Shaping a minibinder for a TFIIB-type domain-containing protein

A tyrosine stands out on the helical binding surface of the TFIIB-type domain-containing protein from Steinernema glaseri, offering both a ring to pack against and a hydroxyl for hydrogen bonding. This protein is our target, and a 74-residue minibinder meets it with its second and third helices and the loop between them. Nothing here is measured: every structure and every change in binding is a computed prediction.

Target sequence: MKEKFPEYHYLVSNIQDLKYPATCHSCDSKLPTSQFFDCSRCSSSLGVPEVLVCGACVVRKHSDHVSEVSEASVLSAEEVAEALAQIGPSNWDPKREEAKVNKLASKVMTKMEKCGAEAKSTIQTIKKSAMTRKALNGHIDKLKLIYEEIKKGTEALQQASGVIDKYLSGLKD

Starting binder: MFEELYKELEEIEKLVKKGKVSRKTRMRLYKTLFQFAKIVRETEFSLSEMETLIDEIERFNKGFKRILKLIEKN

The two are predicted to dock like this:
């Protein structure tokens, strides 16, 4: 599924919010899809197409209107794939995607600047101060931690790399 | 290793100075940051190389921010 739709992280999250995976509206439990029910009382009240609840929540929170609860018509993997094909490309918005990239870039730049300033300060302290071996080892340990934080701060950008490449390919004009 | 990125920043800056600030140009700029971050993550720097790494971060951020400010003026 993921490999057929390379930008699908974004789209799958939207599909999961609407119909799949089977998550109970009342308790947020994730269960096998065959264990879910549709509460038409609640879907009507909320103005949404469907409210899926697990069997435990039918008893606990919907028992006063159980006559309006029926087995859920849960989509097969093929029906999910068809729905993804209908929603994915037509809902892609280059302005929204650019805004997400800009926000991420700002976070990464801020992180690298902060870590760089802290490391530079620590290096200057080592160069300019007389100190015990214990104090020196403490500063060295701090530099190692700062280095690891710089590397961690760059990990989020790999997740966005595919989005940027797709955007640039789609805008080849 | 970082030289290709600085050359790309120069090319992007030329485009921005000509008044050519497309969404594609902005995305090219963001891609340089992600490529810079990839180099930092994938390269193993020793403690003796930390000062050099910090200097490269400062140089890149300065150039990147300069271009962002030029784009913002449009």
């Amino acid at each position: 599924m993921k490999e057929k739709f390379p930008e699908y992280h974004y789209l799958v999250s939207n599909i999961q919010d609407l119909k799949y995976p089977a998550t109970c509206h009342s308790c947020d439990s994730k269960l096998p899809t065959s264990q879910f029910f549709d509460c038409s009382r609640c879907s009507s009240s909320l103005g949404v197409p469907e409210v899926l609840v697990c069997g435990a929540c039918v008893v606990r929170k919907h028992s006063d209107h159980v006559s309006e609860v029926s087995e859920a018509s849960v989509l097969s993997a093929e029906e999910v794939a068809e729905a993804l094909a209908q929603i994915g490309p037509s809902n892609w918005d280059p302005k929204r995607e650019e805004a997400k990239v800009n926000k991420l870039a700002s976070k990464v730049m801020t992180k690298m600047e902060k870590c760089g300033a802290e490391a530079k300060s620590t290096i200057q302290t080592i160069k300019k101060s007389a100190m015990t071996r214990k104090a020196l080892n403490g500063h060295i340990d701090k530099l190692k931690l700062i280095y690891e934080e710089i590397k961690k701060g760059t990990e989020a950008l790999q997740q966005a790399s595919g989005v940027i490449d797709k955007y640039l390919s789609g805008l080849k004009d | 290793m970082f030289e290709e990125l600085y050359k790309e920043l120069e090319e992007i800056e030329k485009l921005v100075k000509k008044g050519k600030v497309s969404r594609k140009t902005r995305m090219r700029l963001y891609k340089t940051l992600f490529q810079f971050a990839k180099i930092v993550r994938e390269t193993e720097f020793s403690l003796s190389e930390m000062e050099t790494l910090i200097d490269e971060i400062e140089r890149f951020n300065k150039g990147f921010k300069r271009i962002l400010k030029l784009i913002e003026k449009n």

Each trial mutates the template, meaning the best design so far. Residues numbered up to 74 in this account belong to the binder, and those with higher numbers belong to the target.

Trial 1 changes arginine 23 to phenylalanine. In helix 2, Arg23 rests against the target's Pro94, hydrogen bonds to Tyr167 and forms a salt bridge with Glu98. Can this variant out-bind the template?

Prediction: No, it roughly ties, and the template stays. Phe23 lies against the target's Pro94, Glu98, Tyr167 and Leu171. The added packing may offset the lost polar bonds.

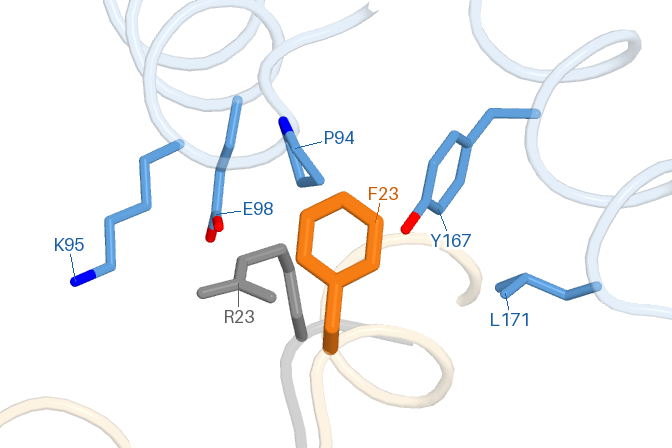
Arginine 23 to phenylalanine, with the old side chain gray, the new one orange, and target residues including Pro94, Glu98 and Tyr167 blue. Each close-up shows one of several predicted models, with close polar atoms joined by dashes; a bond that most other predictions lack is treated as absent in the text.

Trial 2 changes phenylalanine 45 to isoleucine in the loop and leucine 53 to isoleucine in helix 3. Both original residues touch the target's Tyr147, and Phe45 also hydrogen bonds to it through the backbone. Do these mutations affect binding?

Prediction: They seem to, with binding weakened, so neither is kept. Ile45 still touches Tyr147, but the backbone bond now comes from the binder's Val40, and Ile53 hardly reaches the ring. Isoleucine branches close to the backbone and may fit less snugly around this tyrosine.

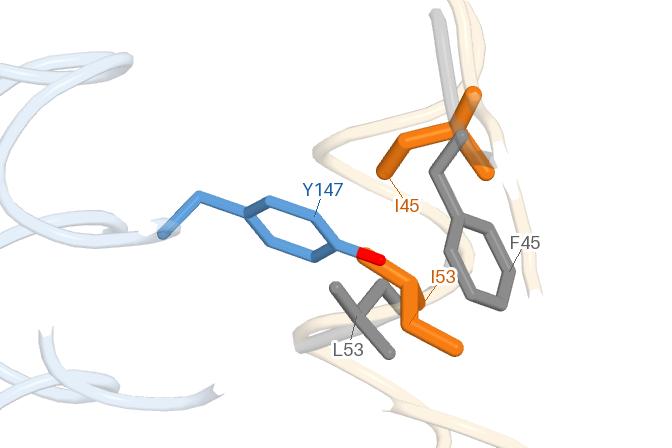
Phenylalanine 45 to isoleucine and leucine 53 to isoleucine, beside the target's Tyr147.

Trial 3 changes arginine 26 to glutamine and lysine 31 to tyrosine, both in helix 2. The original residues form salt bridges with the target's Glu98 and Asp165, respectively. What is this pair likely to do to binding?

Prediction: Likely diminish it greatly, and the template stands. The variant cannot be placed reliably on the target, so its contacts are unknown. Removing positive charges that face acidic residues is a plausible cause.

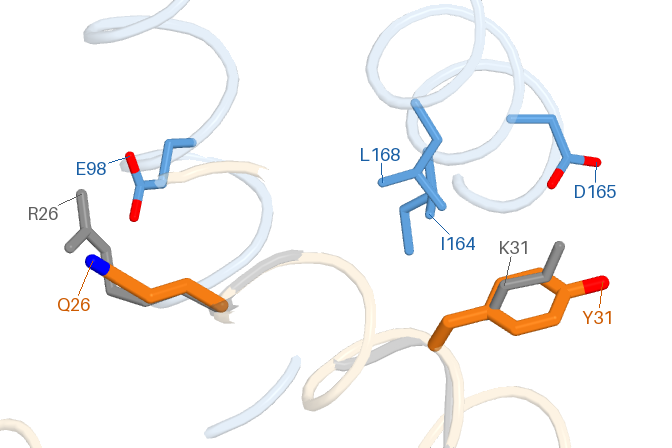
Arginine 26 to glutamine and lysine 31 to tyrosine, overlaid on the template's pose near the target's Glu98 and Asp165.

Trial 4 changes methionine 50 to phenylalanine in helix 3, where Met50 leans on the target's Tyr147. Can the phenylalanine variant bind more tightly than the template?

Prediction: Yes, it can, and it becomes the template. Phe50 keeps Tyr147 and also reaches the target's Ala119 and Leu143. A broad, rigid ring probably fills this hydrophobic patch better than flexible methionine. Elsewhere, the binder's Lys31 loses its salt bridge.

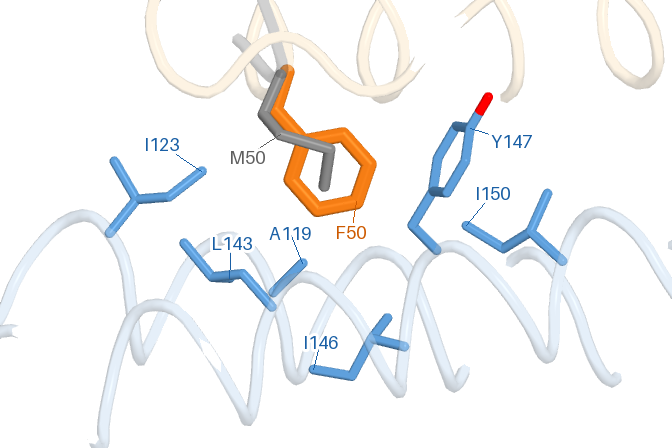
Methionine 50 to phenylalanine, among the target's Ala119, Leu143 and Tyr147.

Trial 5 changes leucine 47 to tyrosine and isoleucine 54 to leucine, both in helix 3. Leu47 touches the target's Ile140, while Ile54 sits against Gly116, Ala119 and Lys120. Does the pair alter how the binder holds the target?

Prediction: It seems to, as binding weakens, and both mutations are dropped. Tyr47 meets the target's Lys144 instead, Leu54 loses Gly116, and the binder's Leu53 comes away from Tyr147. Isoleucine may better suit the shallow surface at the glycine, though either mutation could be responsible.

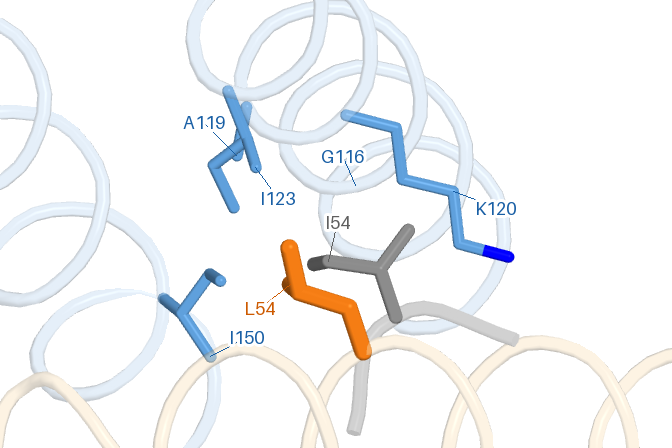
Isoleucine 54 to leucine, facing the target's Gly116, Ala119 and Lys120.

Trial 6 changes lysine 31 to tryptophan and isoleucine 54 to glutamate. Lys31 now only grazes the target's Asp165, and Ile54 covers the patch around Gly116. What effect on binding should we expect?

Prediction: Likely a severe loss, so the template is unchanged. No dependable bound arrangement emerges. Burying a charge on a largely nonpolar patch could be costly, and so could the bulk of tryptophan.

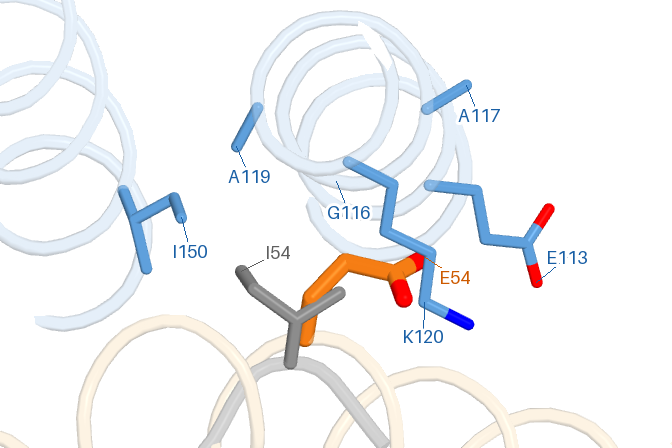
Isoleucine 54 to glutamate, overlaid on the template's pose near the target's Gly116, Ala119 and Lys120.

Trial 7 changes lysine 31 to glutamine alone, replacing the side chain that skims the target's Asp165. Can this variant outdo the template?

Prediction: No, it falls short and is set aside. Gln31 touches the target's Ile164 and hydrogen bonds to Asp165, gains that do not explain the result. The missing positive charge may matter.

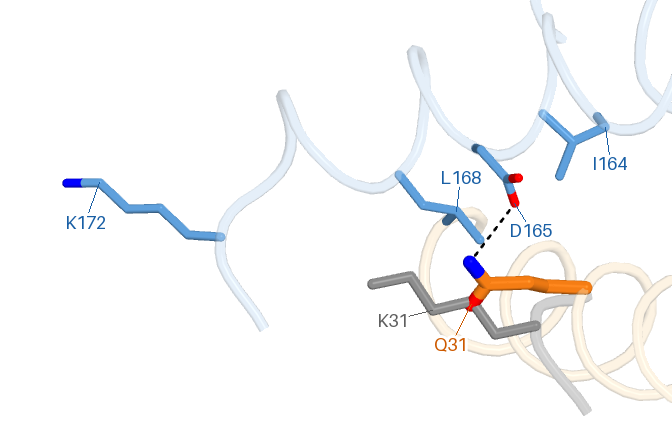
Lysine 31 to glutamine, near the target's Ile164 and Asp165.

Trial 8 combines lysine 31 to glutamine with phenylalanine 36 to tyrosine, also in helix 2. Lys31 lies at the edge of the target's Asp165, and Phe36 rests on Met112. Does the combination make a difference?

Prediction: It seems to, with binding improved, and both mutations enter the template. Gln31 only brushes Asp165, and Tyr36 has little contact with Met112 or Leu157. Elsewhere, the binder's Arg23 and Tyr30 gain the target's Leu168, and Leu33 gains Ser161. Comparison with trial 7 credits Tyr36, at least alongside Gln31. Its own contacts offer no explanation, but it may shift how helix 2 sits.

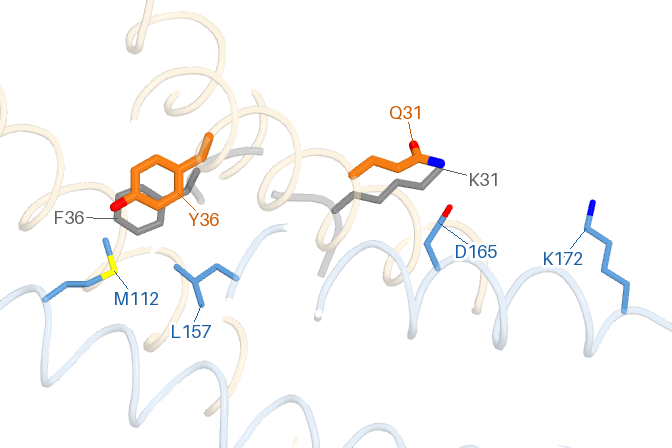
Lysine 31 to glutamine and phenylalanine 36 to tyrosine, with the target's Met112, Leu157 and Asp165.

Trial 9 changes alanine 37 to tyrosine in helix 2, where Ala37 nestles against the target's Thr154, Leu157 and Gln158. What is the larger side chain likely to do to binding?

Prediction: Likely little or nothing, so alanine stays. Tyr37 keeps Thr154 and Leu157 and trades Gln158 for Met112, while the binder's Tyr30 loses its hydrogen bond to Glu98. There appears to be room for a ring, with gains and losses cancelling.

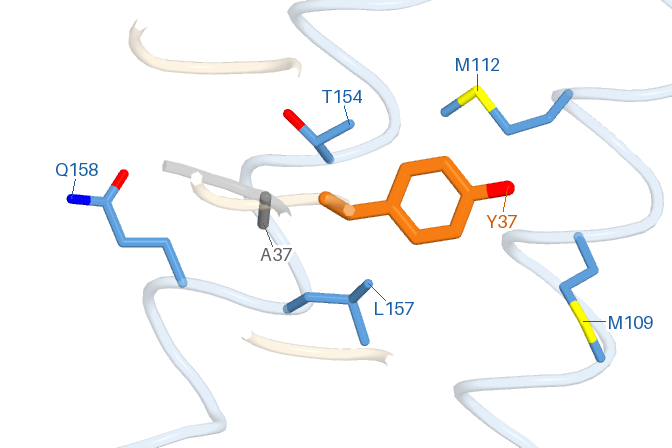
Alanine 37 to tyrosine, beside the target's Met112, Thr154 and Leu157.

Trial 10 changes valine 40 to asparagine in helix 2 and glutamate 51 to tyrosine in helix 3. Val40 contacts the target's Thr154, while Glu51 touches Ile123 and forms a salt bridge with Lys127. Can this variant out-bind the template?

Prediction: No, it falls far short and is discarded. Asn40 keeps Thr154 and hydrogen bonds to the target's Lys151. Tyr51 keeps Ile123 but replaces the salt bridge with a hydrogen bond. These bonds may not repay the loss of a charge pair and a nonpolar valine, especially as asparagine is a poor helix former.

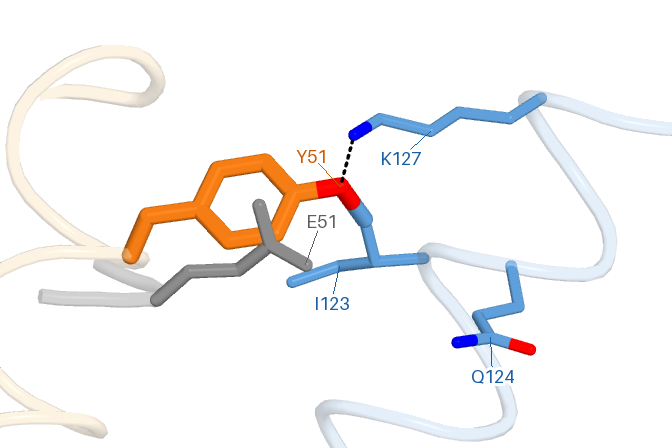
Glutamate 51 to tyrosine, near the target's Ile123, Gln124 and Lys127.

Trial 11 changes arginine 26 to isoleucine and leucine 47 to glutamine. Arg26 pairs with the target's Glu98 and touches Leu168, while Leu47 now makes only faint contact with Leu143. Do these mutations affect binding?

Prediction: They seem to, weakening it sharply, and neither is retained. The modelled complex is too uncertain to show new contacts. As in trial 3, the charge facing Glu98 is gone, which suggests a role for Arg26 without isolating it.

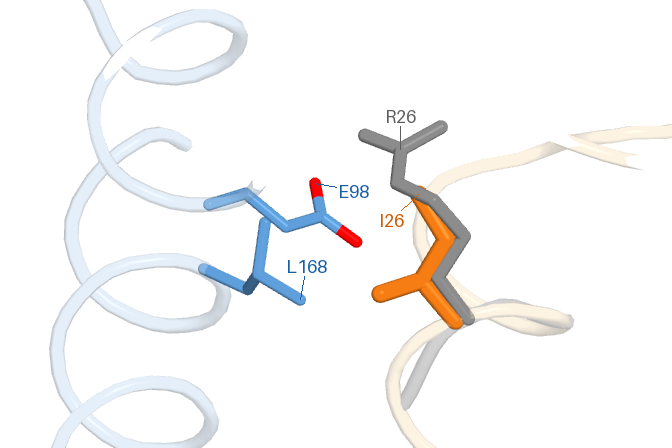
Arginine 26 to isoleucine, overlaid on the template's pose beside the target's Glu98 and Leu168.

Trial 12 changes leucine 33 to isoleucine and arginine 41 to aspartate, both in helix 2. Leu33 lies against the target's Leu157 and Ser161. Arg41 forms a salt bridge with Glu155 and hydrogen bonds to Gln158 and, through its backbone, to Lys151. What is likely to happen to binding?

Prediction: It likely strengthens, and this variant becomes the template. Ile33 adds contact with Gln158. Asp41 gives up Glu155 and Gln158 but keeps the backbone bond and forms a salt bridge with Lys151. The binder's Phe45 loses its backbone bond to Tyr147 while gaining the target's Leu143 and Lys144. The new charge pair, the adjusted packing or both could account for the result.

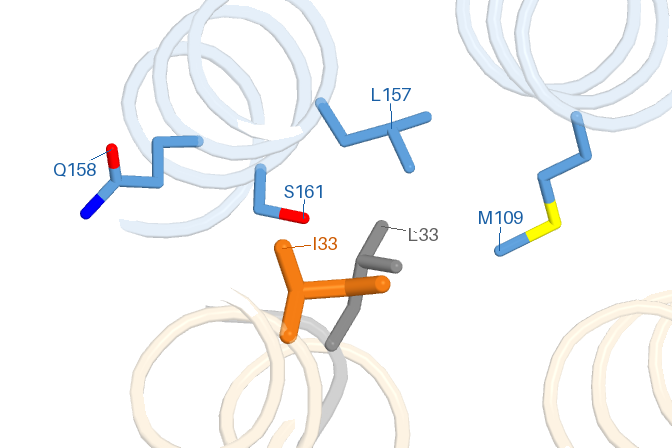
Leucine 33 to isoleucine, with the target's Leu157, Gln158 and Ser161.

Trial 13 changes asparagine 61 to glutamine in helix 3. Asn61 touches the target's Met109 and Glu113 and hydrogen bonds to the Met109 backbone. Can the longer amide bind better?

Prediction: No, it does far worse, and asparagine stays. Gln61 still touches Met109 but loses the hydrogen bond and the Glu113 contact. One extra methylene probably carries the amide out of bonding position.

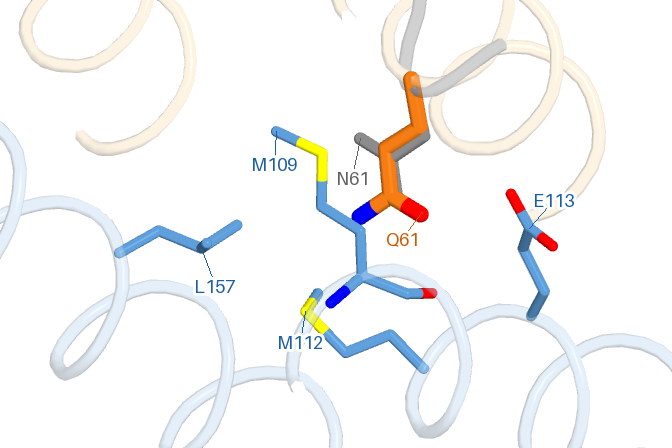
Asparagine 61 to glutamine, beside the target's Met109 and Glu113.

Trial 14 changes glutamate 51 to aspartate and phenylalanine 64 to glutamine, both in helix 3. Glu51 lies along the target's Ile123 and pairs with Lys127, and Phe64 covers Met109. Does this pair change binding?

Prediction: It seems to, with a steep decline, so the template holds. No trustworthy placement is found. Aspartate may be too short to pair well with Lys127, or glutamine too polar for Met109.

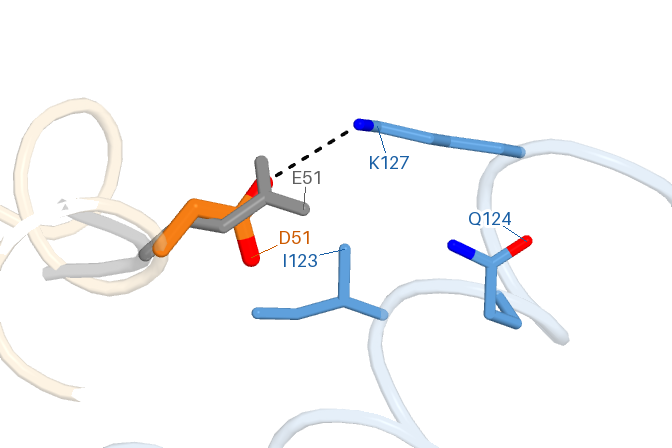
Glutamate 51 to aspartate, with the target's Ile123, Gln124 and Lys127.

Trial 15 changes methionine 27 to glutamine in helix 2 and asparagine 61 to lysine. Met27 rests on the target's Leu168, and Asn61 bonds to the Met109 backbone. What are these mutations likely to do to binding?

Prediction: Likely diminish it greatly, and both are left behind. Gln27 keeps Leu168 and hydrogen bonds to the target's Ser169. Lys61 gains a hydrogen bond to Thr110 and a salt bridge with Glu113, but loses the backbone bond. Together with trial 13, this suggests that the bond is hard to replace, although Gln27 may share the blame.

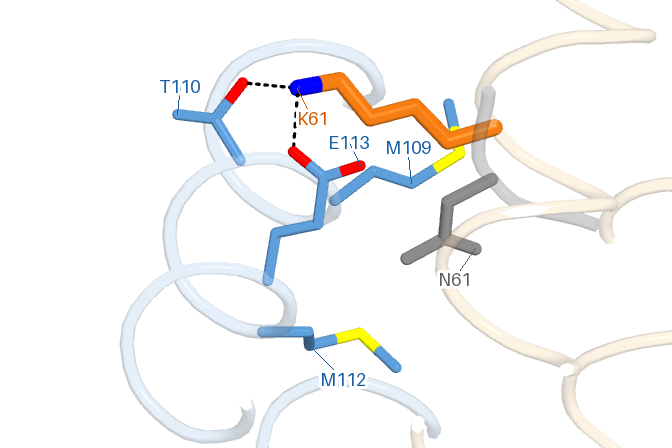
Asparagine 61 to lysine, near the target's Met109, Thr110 and Glu113.

The best design is the template from trial 12, carrying Gln31, Ile33, Tyr36, Asp41 and Phe50. It is predicted to bind far better than the starting binder, and its interface is modelled with confidence.

Final binder: MFEELYKELEEIEKLVKKGKVSRKTRMRLYQTIFQYAKIVDETEFSLSEFETLIDEIERFNKGFKRILKLIEKN

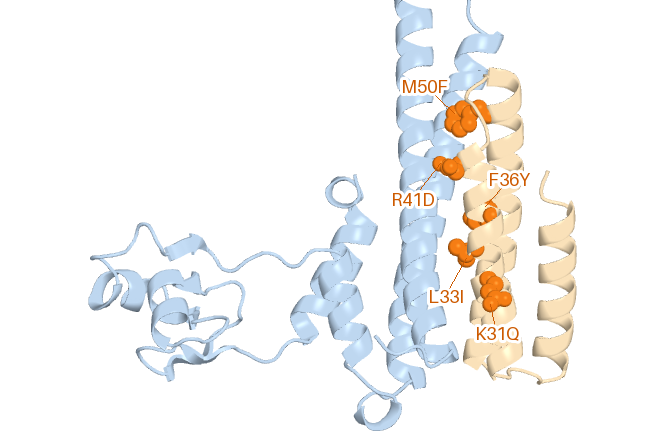
The whole final complex, with the target pale blue, the binder pale orange, and side chains that differ from the start as orange spheres.

For this target, the predictions favor an aromatic ring at binder position 50, set among the target's Ala119, Leu143, Ile146, Tyr147 and Ile150. They also favor asparagine at 61, bonded to the Met109 backbone, and tyrosine at 36 in the company of Gln31. Paired mutations give less certain support to isoleucine at 33 with aspartate at 41 facing Lys151, to arginine at 26 facing Glu98, and to glutamate at 51 facing Lys127. The same caution applies to the nonpolar contacts of Phe45 with the target's Tyr147, Ile54 with Gly116, and Phe64 with Met109.

Positions 23 and 37 accept aromatic rings without a predicted gain. The predictions argue against lengthening residue 61, introducing Gln31 alone and, more tentatively, disturbing the salt bridges at 26 and 51 or placing polar side chains at 40, 54 and 64. Overall, they favor side chains matched to their site in length, shape and charge over ones that simply add contacts.